Redesigning an antibody against an acyl carrier protein

The target was an acyl carrier protein from Gammaproteobacteria: MSNVVRDFIVSLLEKKQAIPAVLDINDYRFMESGHIDSLAVMKFILQIEDKFDIEISDEDMLSQQFQTVGGLSAIVNEKIGLK

The starting binder was an antibody Fv: VH: QVQLVQSGAEVKKPGSSVKVSCKASGYTFVKYHMHWVRQAPGQGLEWIGYILPRTSFTEYNQNFKDKATITADESTNTAYMELSSLRSEDTAFYFCARLHPEDNYWGQGTTVTVSS VL: DIQLTQSPSSLSASVGDRVTMSCKSSQSLPGWFEDTDDLAWYQQKPGKAPKLLIYWADKLQSGVPSRFSGSGSGTDFTLTISSLQPEDIATYYCHQDDYPDTFGGGTKLEIK

Computed backbone of the complex, before any changes:
């Protein structure tokens, strides 16, 4: 199974700052950890939207899934599947 | 402390391929992108692509998508770039580099010369 | 793709001069942190690998002399050398890291 979405998200995060050691990268909380701040999150989302030609809604951004690498990956994969 | 050591110079004929290596030490290899950058004689810097060894995720400059293949071997902390179907315009210095903000390191460069 | 246009392509100045050079991007380069832009400056001396001078448009890399500074935001960026030294003979490149990474064409600096 391809994890190209997760791998892209991880690549974006690690391109700017190393992700600390975690047991499962899917559980990494990129905003809570301070990896990106609330002002920069829109650039992060726009890069993901552009890469996969999808739209991430306000409802998605308010969801609990949005908070983790794994959850965000699932949101994006779902959007890709609806195209 | 951080070192990126590249393989030696190569002289190749048109149509052949070459694989350049870049051995990293002094840091956690899998956590950082390894970039490849080309500089033709007398010319500027041209980004080829990168790999994130943790996931093997790669991205390429569009001009190199059919030319370059970037790989990494975690067991040896070594990144590779293979150039296929070599042409004379591929004659250049090739650098591996860790272009992470705040922590920036370059290999010594590898000359690839393509001549008949 | 984001294009970076450097000017001038070459310049010549005397030791002690204030030197400036420009990098213009085809689109804005806002970074992930407040008041940062994803624009870097590199120095390359003949026969050597490039050396990072400035990251995030205006942050001085550790070990780089304070006569080097970066400024600008959005699409217009400037590298400044406040008092040119003989060892500053080099070509200077700007770089941005929003996929795909790109370098400017370079500014070759010579000393009279």
């Amino acid at each position: 199974m391809s994890n190209v979405v997760r791998d892209f998200i991880v690549s974006l995060l690690e391109k700017k700052q190393a992700i600390p050691a975690v047991l499962d990268i899917n559980d990494y909380r990129f905003m809570e950890s301070g990896h990106i701040d609330s002002l920069a999150v829109m650039k992060f989302i726009l890069q993901i939207e552009d890469k996969f030609d999808i739209e991430i809604s306000d409802e998605d951004m308010l969801s609990q899934q949005f908070q983790t690498v794994g959850g965000l990956s699932a949101i994006v994969n779902e959007k890709i599947g609806l195209k | 402390q951080v070192q990126l050591v590249q393989s030696g110079a190569e002289v190749k004929k048109p149509g052949s391929s070459v694989k350049v290596s870049c051995k990293a030490s002094g840091y956690t290899f899998v956590k950082y992108h390894m970039h490849w950058v080309r500089q033709a004689p007398g010319q500027g810097l041209e980004w080829i692509g990168y790999i994130l060894p943790r996931t093997s995720f790669t991205e390429y400059n569009q001009n190199f998508k059919d030319k370059a293949t970037i790989t990494a071997d975690e067991s040896t902390n070594t990144a590779y770039m293979e150039l296929s179907s070599l042409r004379s315009e591929d004659t250049a210095f090739y650098f591996c580099a860790r272009l992470h903000p705040e922590d920036n390191y370059w290999g010594q460069g590898t000359t690839v010369t393509v001549s008949s | 793709d984001i294009q970076l246009t450097q000017s001038p392509s070459s310049l010549s100045a005397s030791v002690g001069d204030r030197v400036t050079m420009s990098c213009k991007s085809s689109q804005s380069l806002p970074g992930w942190f407040e008041d940062t832009d994803d624009l870097a400056w590199y120095q390359q001396k003949p026969g050597k690998a490039p050396k990072l001078l400035i990251y995030w448009a205006d942050k001085l890399q550790s070990g780089v002399p304070s006569r080097f500074s970066g400024s600008g935001s959005g699409t217009d960026f400037t590298l400044t050398i406040s008092s040119l030294q003989p060892e500053d003979i080099a070509t200077y490149y700007c770089h941005q890291d929003d996929y795909p990474d790109t370098f400017g064409g370079g500014t070759k600096l010579e000393i009279k």

The site centered on a helical stretch of the target from V4 to K16, the loop after it, and a second patch from H35 to K51. It mixed hydrophobic residues such as F8, L12, I36 and F44 with charged ones such as E14, K15, K16 and K43. Below, HC and LC mark the binder's heavy and light chains, each numbered sequentially, and residues without a prefix belong to the target. All structures and outcomes here are predictions from a model, and none has been checked by experiment. Each mutant was built on, and compared with, the best design so far: the incumbent.

The first mutant, P to I at LC position 30, ranked higher than the starting design. Both residues at this CDR-L1 position hydrogen bonded to K43 through the backbone, so the side chain added no obvious contact. Nearby, however, LC W32 gained a hydrogen bond to Q47, and HC T55 reached V10. Removing proline's rigid ring may have let the loop settle differently. The substitution was kept.

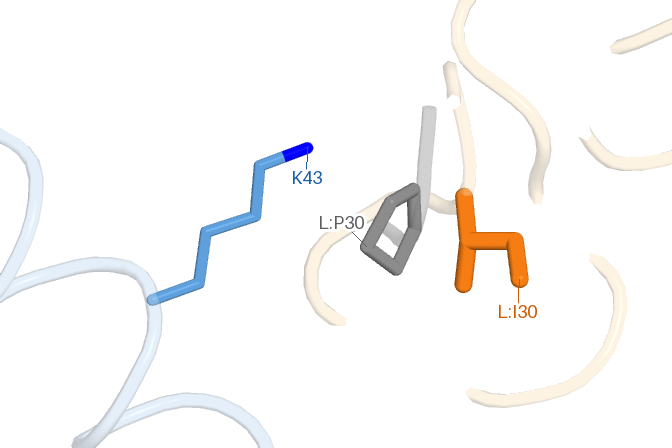
P to I at LC 30 beside target K43, with the old side chain gray, the new one orange and the target blue. Throughout, dashed lines are the polar contacts of just the one model drawn; only those that persist from model to model count as bonds in the text.

The next mutant combined H to F at HC position 100, F to D at LC position 33 and E to P at LC position 34. It was superior by the score. In CDR-H3, the histidine had only grazed the target, whereas phenylalanine lay against K15, K16 and Q17. Lysine's long hydrocarbon stem can make a good resting place for an aromatic ring. In CDR-L1, LC D33 gave up a faint contact, while LC P34 met L39, which the glutamate had not held in the incumbent. HC R54 also gained a hydrogen bond to the I19 backbone. The credit cannot be divided among the three substitutions, and all were carried forward.

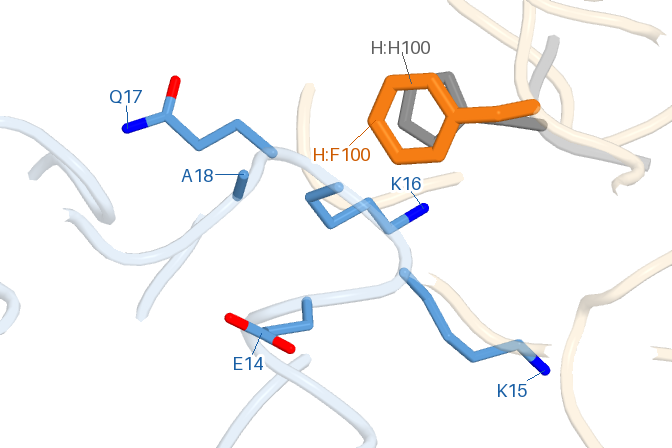
H to F at HC 100, with target residues E14 through A18.

Changing N to D at HC position 104 left the ranking about level. Neither side chain at this CDR-H3 position made lasting contact with the target, so the added charge had no evident partner there. The incumbent stayed.

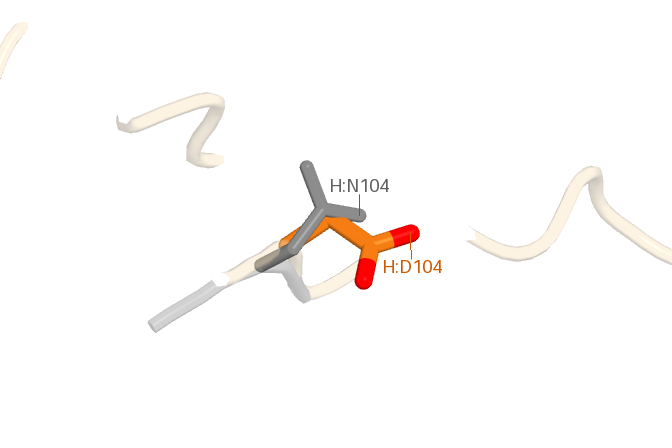
N to D at HC 104, with no target residue near enough to draw.

R to H at HC position 54, together with D to L at LC position 98, was predicted to diminish binding. The CDR-H2 arginine had formed a salt bridge with E14 and reached the I19 backbone. The shorter histidine hydrogen bonded to E14 and touched I25, but kept neither original interaction. In CDR-L3, leucine lost the aspartate's salt bridge to K43, though its backbone bonded to Q47. Either lost charge pair could explain the decline, and the mutant was dropped.

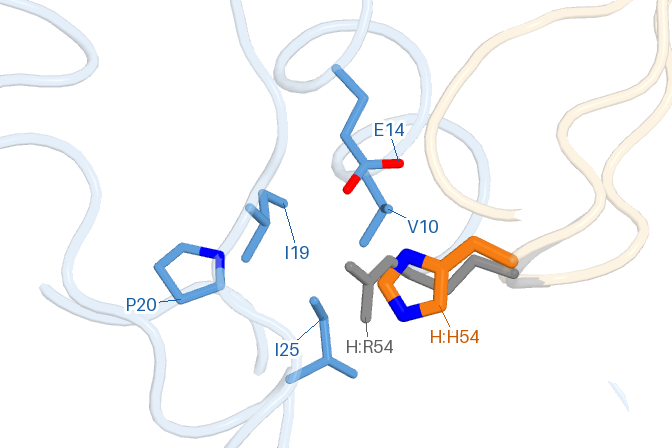
R to H at HC 54, near target V10, E14, I19, P20 and I25.

A mutant with F to D at HC position 57 and D to H at LC position 97 ranked far lower. The phenylalanine had rested on D7, F8 and S11, and the aspartate's backbone had bonded to K15. The model could not place this mutant reliably, so its contacts are unknown. Putting an acid beside D7 while removing one near the target's lysines could plausibly hurt at both ends. Neither substitution was retained.

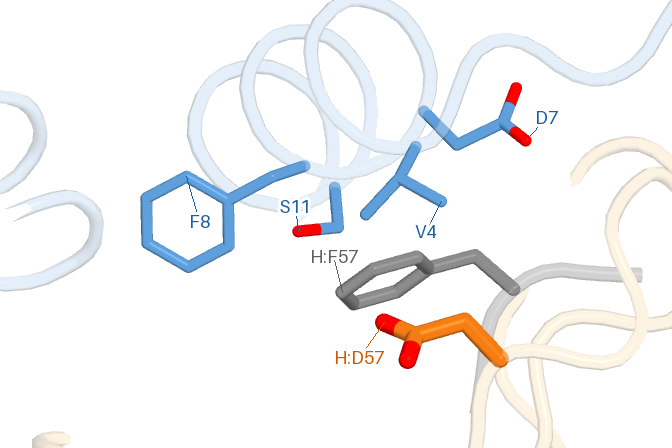
F to D at HC 57, with target V4, D7, F8 and S11.

On its own, W to Q at LC position 32 was far inferior by the score. The tryptophan had nestled among L12, L13, K16, I36, A40, K43 and F44 while hydrogen bonding to Q47. Glutamine reached only I36 and A40, and HC contacts with A18 and V10 also disappeared. A smaller, polar side chain apparently could not fill this largely hydrophobic pocket, so the tryptophan stayed.

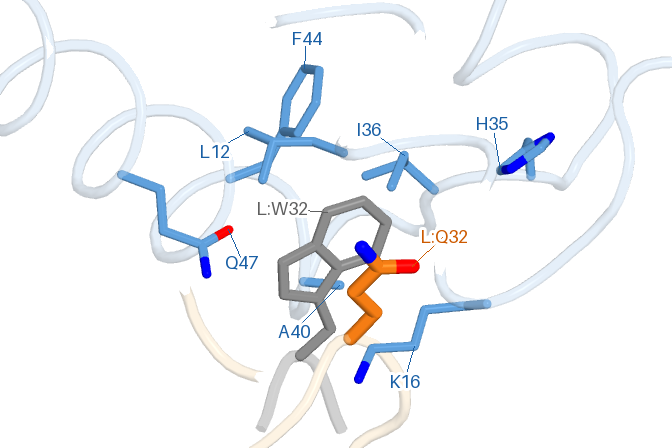
W to Q at LC 32, among target L12, K16, I36, A40, F44 and Q47.

Three HC substitutions came next: H to Y at position 33, F to Y at position 57 and E to R at position 59. The mutant ranked much lower and was discarded. HC H33 had hydrogen bonded to S11 and fitted against E14 and K15, HC F57 had covered F8, and HC E59 had paired with K51. No trustworthy arrangement emerged for the mutant. Crowding at position 33 or repulsion between arginine and K51 are possible causes, but neither was isolated.

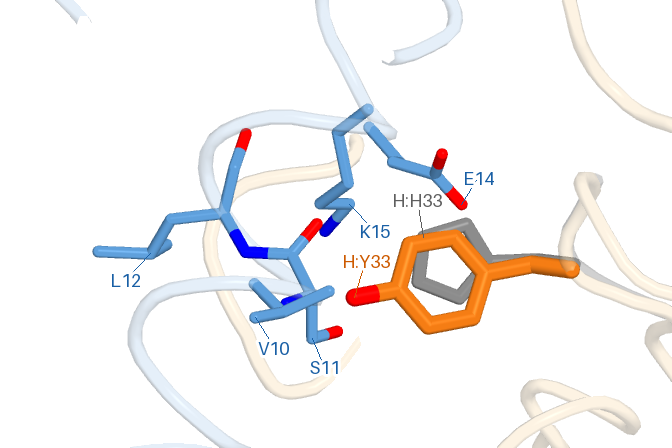
H to Y at HC 33, laid onto the earlier design's pose, with target V10, S11, L12, E14 and K15.

Y to L at HC position 50 was predicted to diminish binding sharply. This CDR-H2 tyrosine had only brushed S11 and K15, yet with leucine the model found no dependable way to seat the antibody. Such light contacts do not explain the size of the loss. The ring may support neighboring binder residues, and it remained in place.

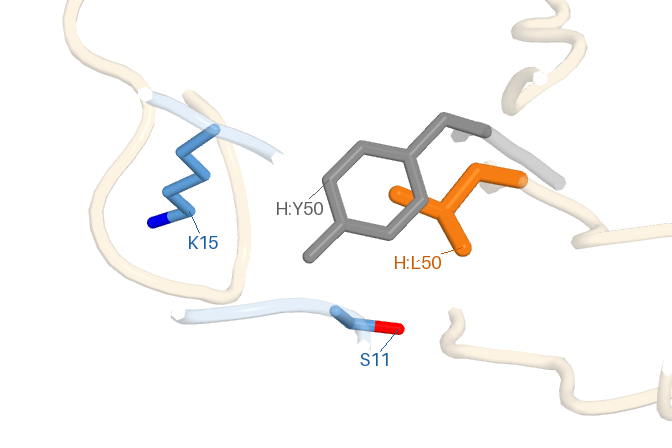
Y to L at HC 50, next to target S11 and K15.

K to S at HC position 31 was predicted to boost binding. The CDR-H1 lysine had leaned on A18. Serine preserved that contact and added a hydrogen bond to the I19 backbone, while HC Y50 gained one to K15 and HC R54 touched I25. A short polar side chain seems well suited to approaching this loop's backbone. This mutant became the incumbent.

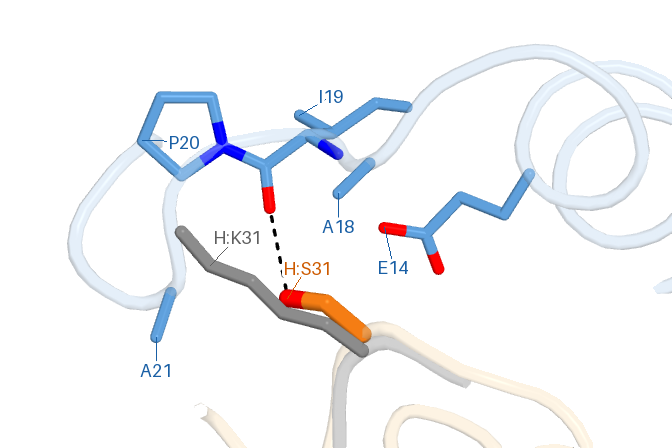
K to S at HC 31, beside target E14 and A18 through A21.

N to D at HC position 104, tried again on this background, made no appreciable difference to the score. The position still had no consistent target partner, and the substitution was set aside.

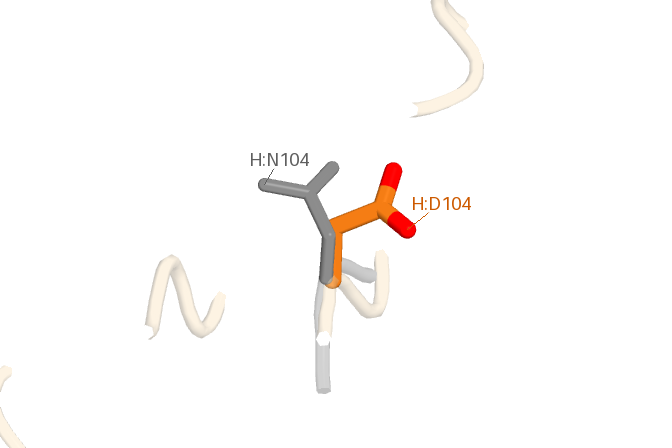
N to D at HC 104, with no target residue in drawing range.

The following mutant paired N to D at HC position 104 with P to L at LC position 100, and it ranked higher. Neither position held on to the target, before or after. The adjacent LC Y99 gained a hydrogen bond to D50, while HC Y32 lost contact with A18 and HC Y50 with K15. Since the aspartate alone had changed little, replacing the proline probably mattered, perhaps by reshaping CDR-L3, although the two may have acted together. Both were kept.

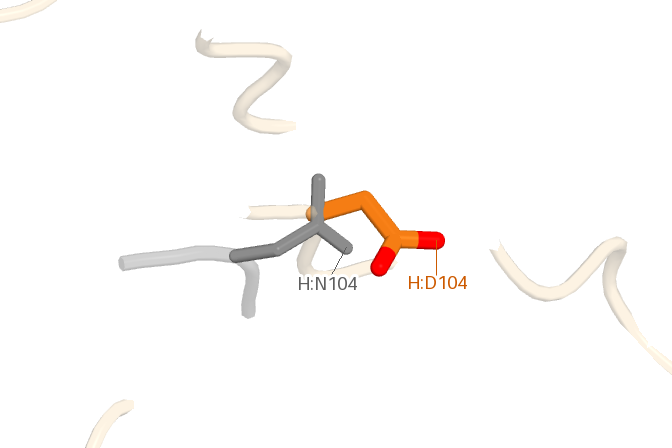
N to D at HC 104, with no target residue close enough to appear.

With F to Y at HC position 57, predicted binding was essentially unchanged. Tyrosine covered D7, F8 and S11 just as phenylalanine had, and its hydroxyl added no bond. That tolerance suggests that the substitutions at HC 33 or 59 lay behind the earlier triple mutant's fall, though the background had since changed. The incumbent stood.

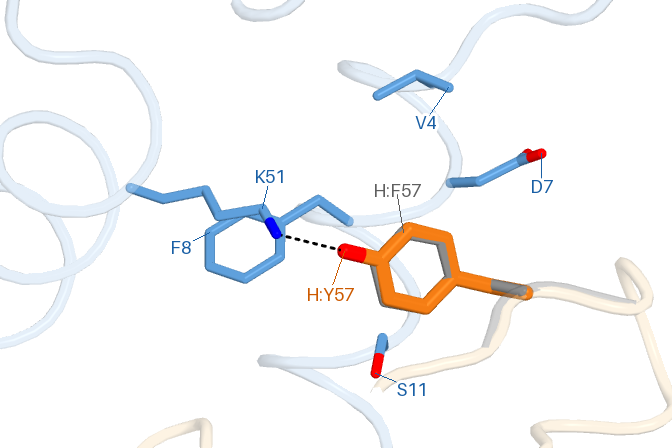
F to Y at HC 57, with target V4, D7, F8, S11 and K51.

Another HC triple, Y to P at position 50, R to K at position 54 and F to L at position 57, was greatly inferior by the score. It removed two aromatic rings near S11 and the arginine linking E14 with the I19 backbone, and its placement on the target was uncertain. The earlier leucine result makes position 50 a suspect, but any of the three could have contributed. None was adopted.

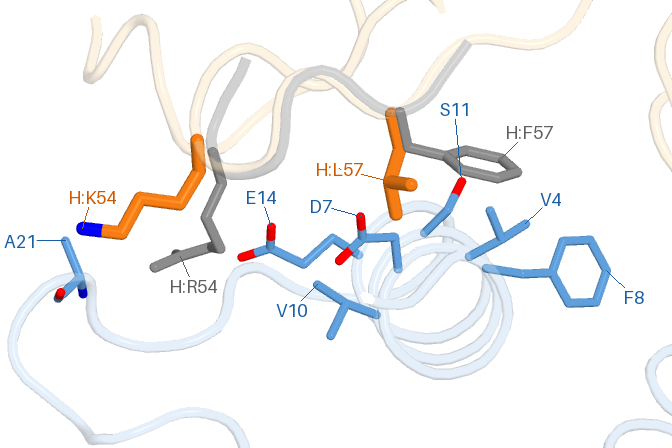
R to K at HC 54 and F to L at HC 57, laid onto the earlier design's pose, with target D7, F8, S11 and E14.

R to D at HC position 54, F to L at HC position 57 and Y to I at LC position 99 together ranked far below the incumbent. The aspartate put a negative charge beside E14, where there had been a salt bridge. Leucine touched D7 but lost F8 and S11. Isoleucine gave up the tyrosine's contacts with F8, Q47 and K51 and its hydrogen bond to D50. Each change offers a plausible reason for the fall, and all were rejected.

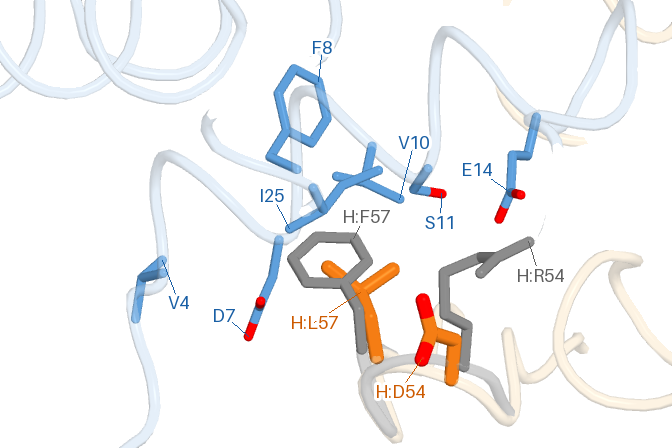
F to L at HC 57 and R to D at HC 54, near target D7, F8, S11, E14 and I25.

I to Y at LC position 30 ranked about even with the incumbent. Tyrosine retained the backbone hydrogen bond to K43 and also lay against that lysine, while LC W32 gained a backbone bond with A40. The extra contacts brought no clear benefit, which fits the idea that leaving proline mattered more than the choice of replacement. Isoleucine stayed.

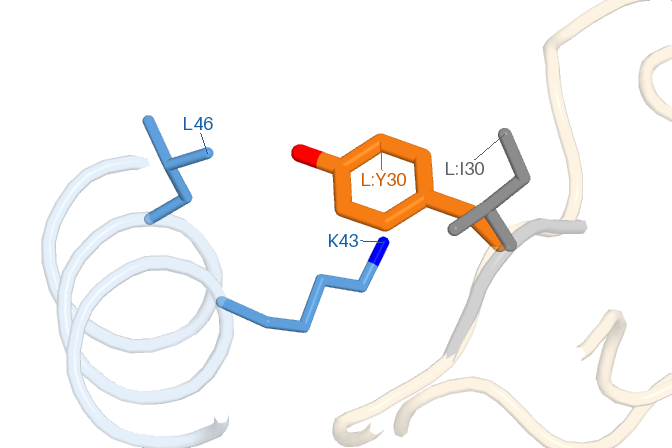
I to Y at LC 30, beside target K43 and L46.

The best design overall carried S31, F100 and D104 in the HC, and I30, D33, P34 and L100 in the LC. It ranked far higher than the start, with a confidently predicted interface.

Its sequence was: VH: QVQLVQSGAEVKKPGSSVKVSCKASGYTFVSYHMHWVRQAPGQGLEWIGYILPRTSFTEYNQNFKDKATITADESTNTAYMELSSLRSEDTAFYFCARLFPEDDYWGQGTTVTVSS VL: DIQLTQSPSSLSASVGDRVTMSCKSSQSLIGWDPDTDDLAWYQQKPGKAPKLLIYWADKLQSGVPSRFSGSGSGTDFTLTISSLQPEDIATYYCHQDDYLDTFGGGTKLEIK

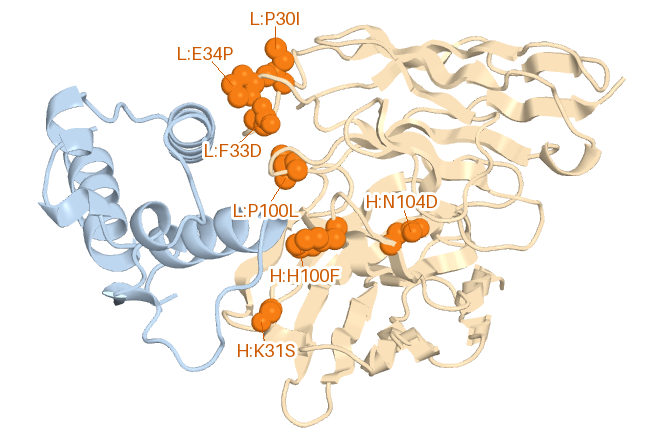
The final complex, with the target pale blue, the binder pale orange and the side chains that differ from the start as orange spheres.

For this target, the predictions favor a large aromatic, tryptophan at LC 32, in the pocket around L12, I36 and F44. They also favor rings at HC 57 and LC 99 against F8, and at HC 100 along K15 and K16. Tyrosine at HC 50 is worth preserving despite its sparse contacts, and the best design kept HC H33 bonded to S11. Charges were complementary, with HC R54 facing E14, and HC E59, LC D38 and LC D101 facing K51, K16 and K15, respectively. A small polar residue suited HC 31, and designs ranked higher with the prolines at LC 30 and 100 replaced. The predictions argue against shrinking LC W32 or HC Y50 and, less directly because those changes came in combinations, against placing like charges opposite D7, E14 or K51.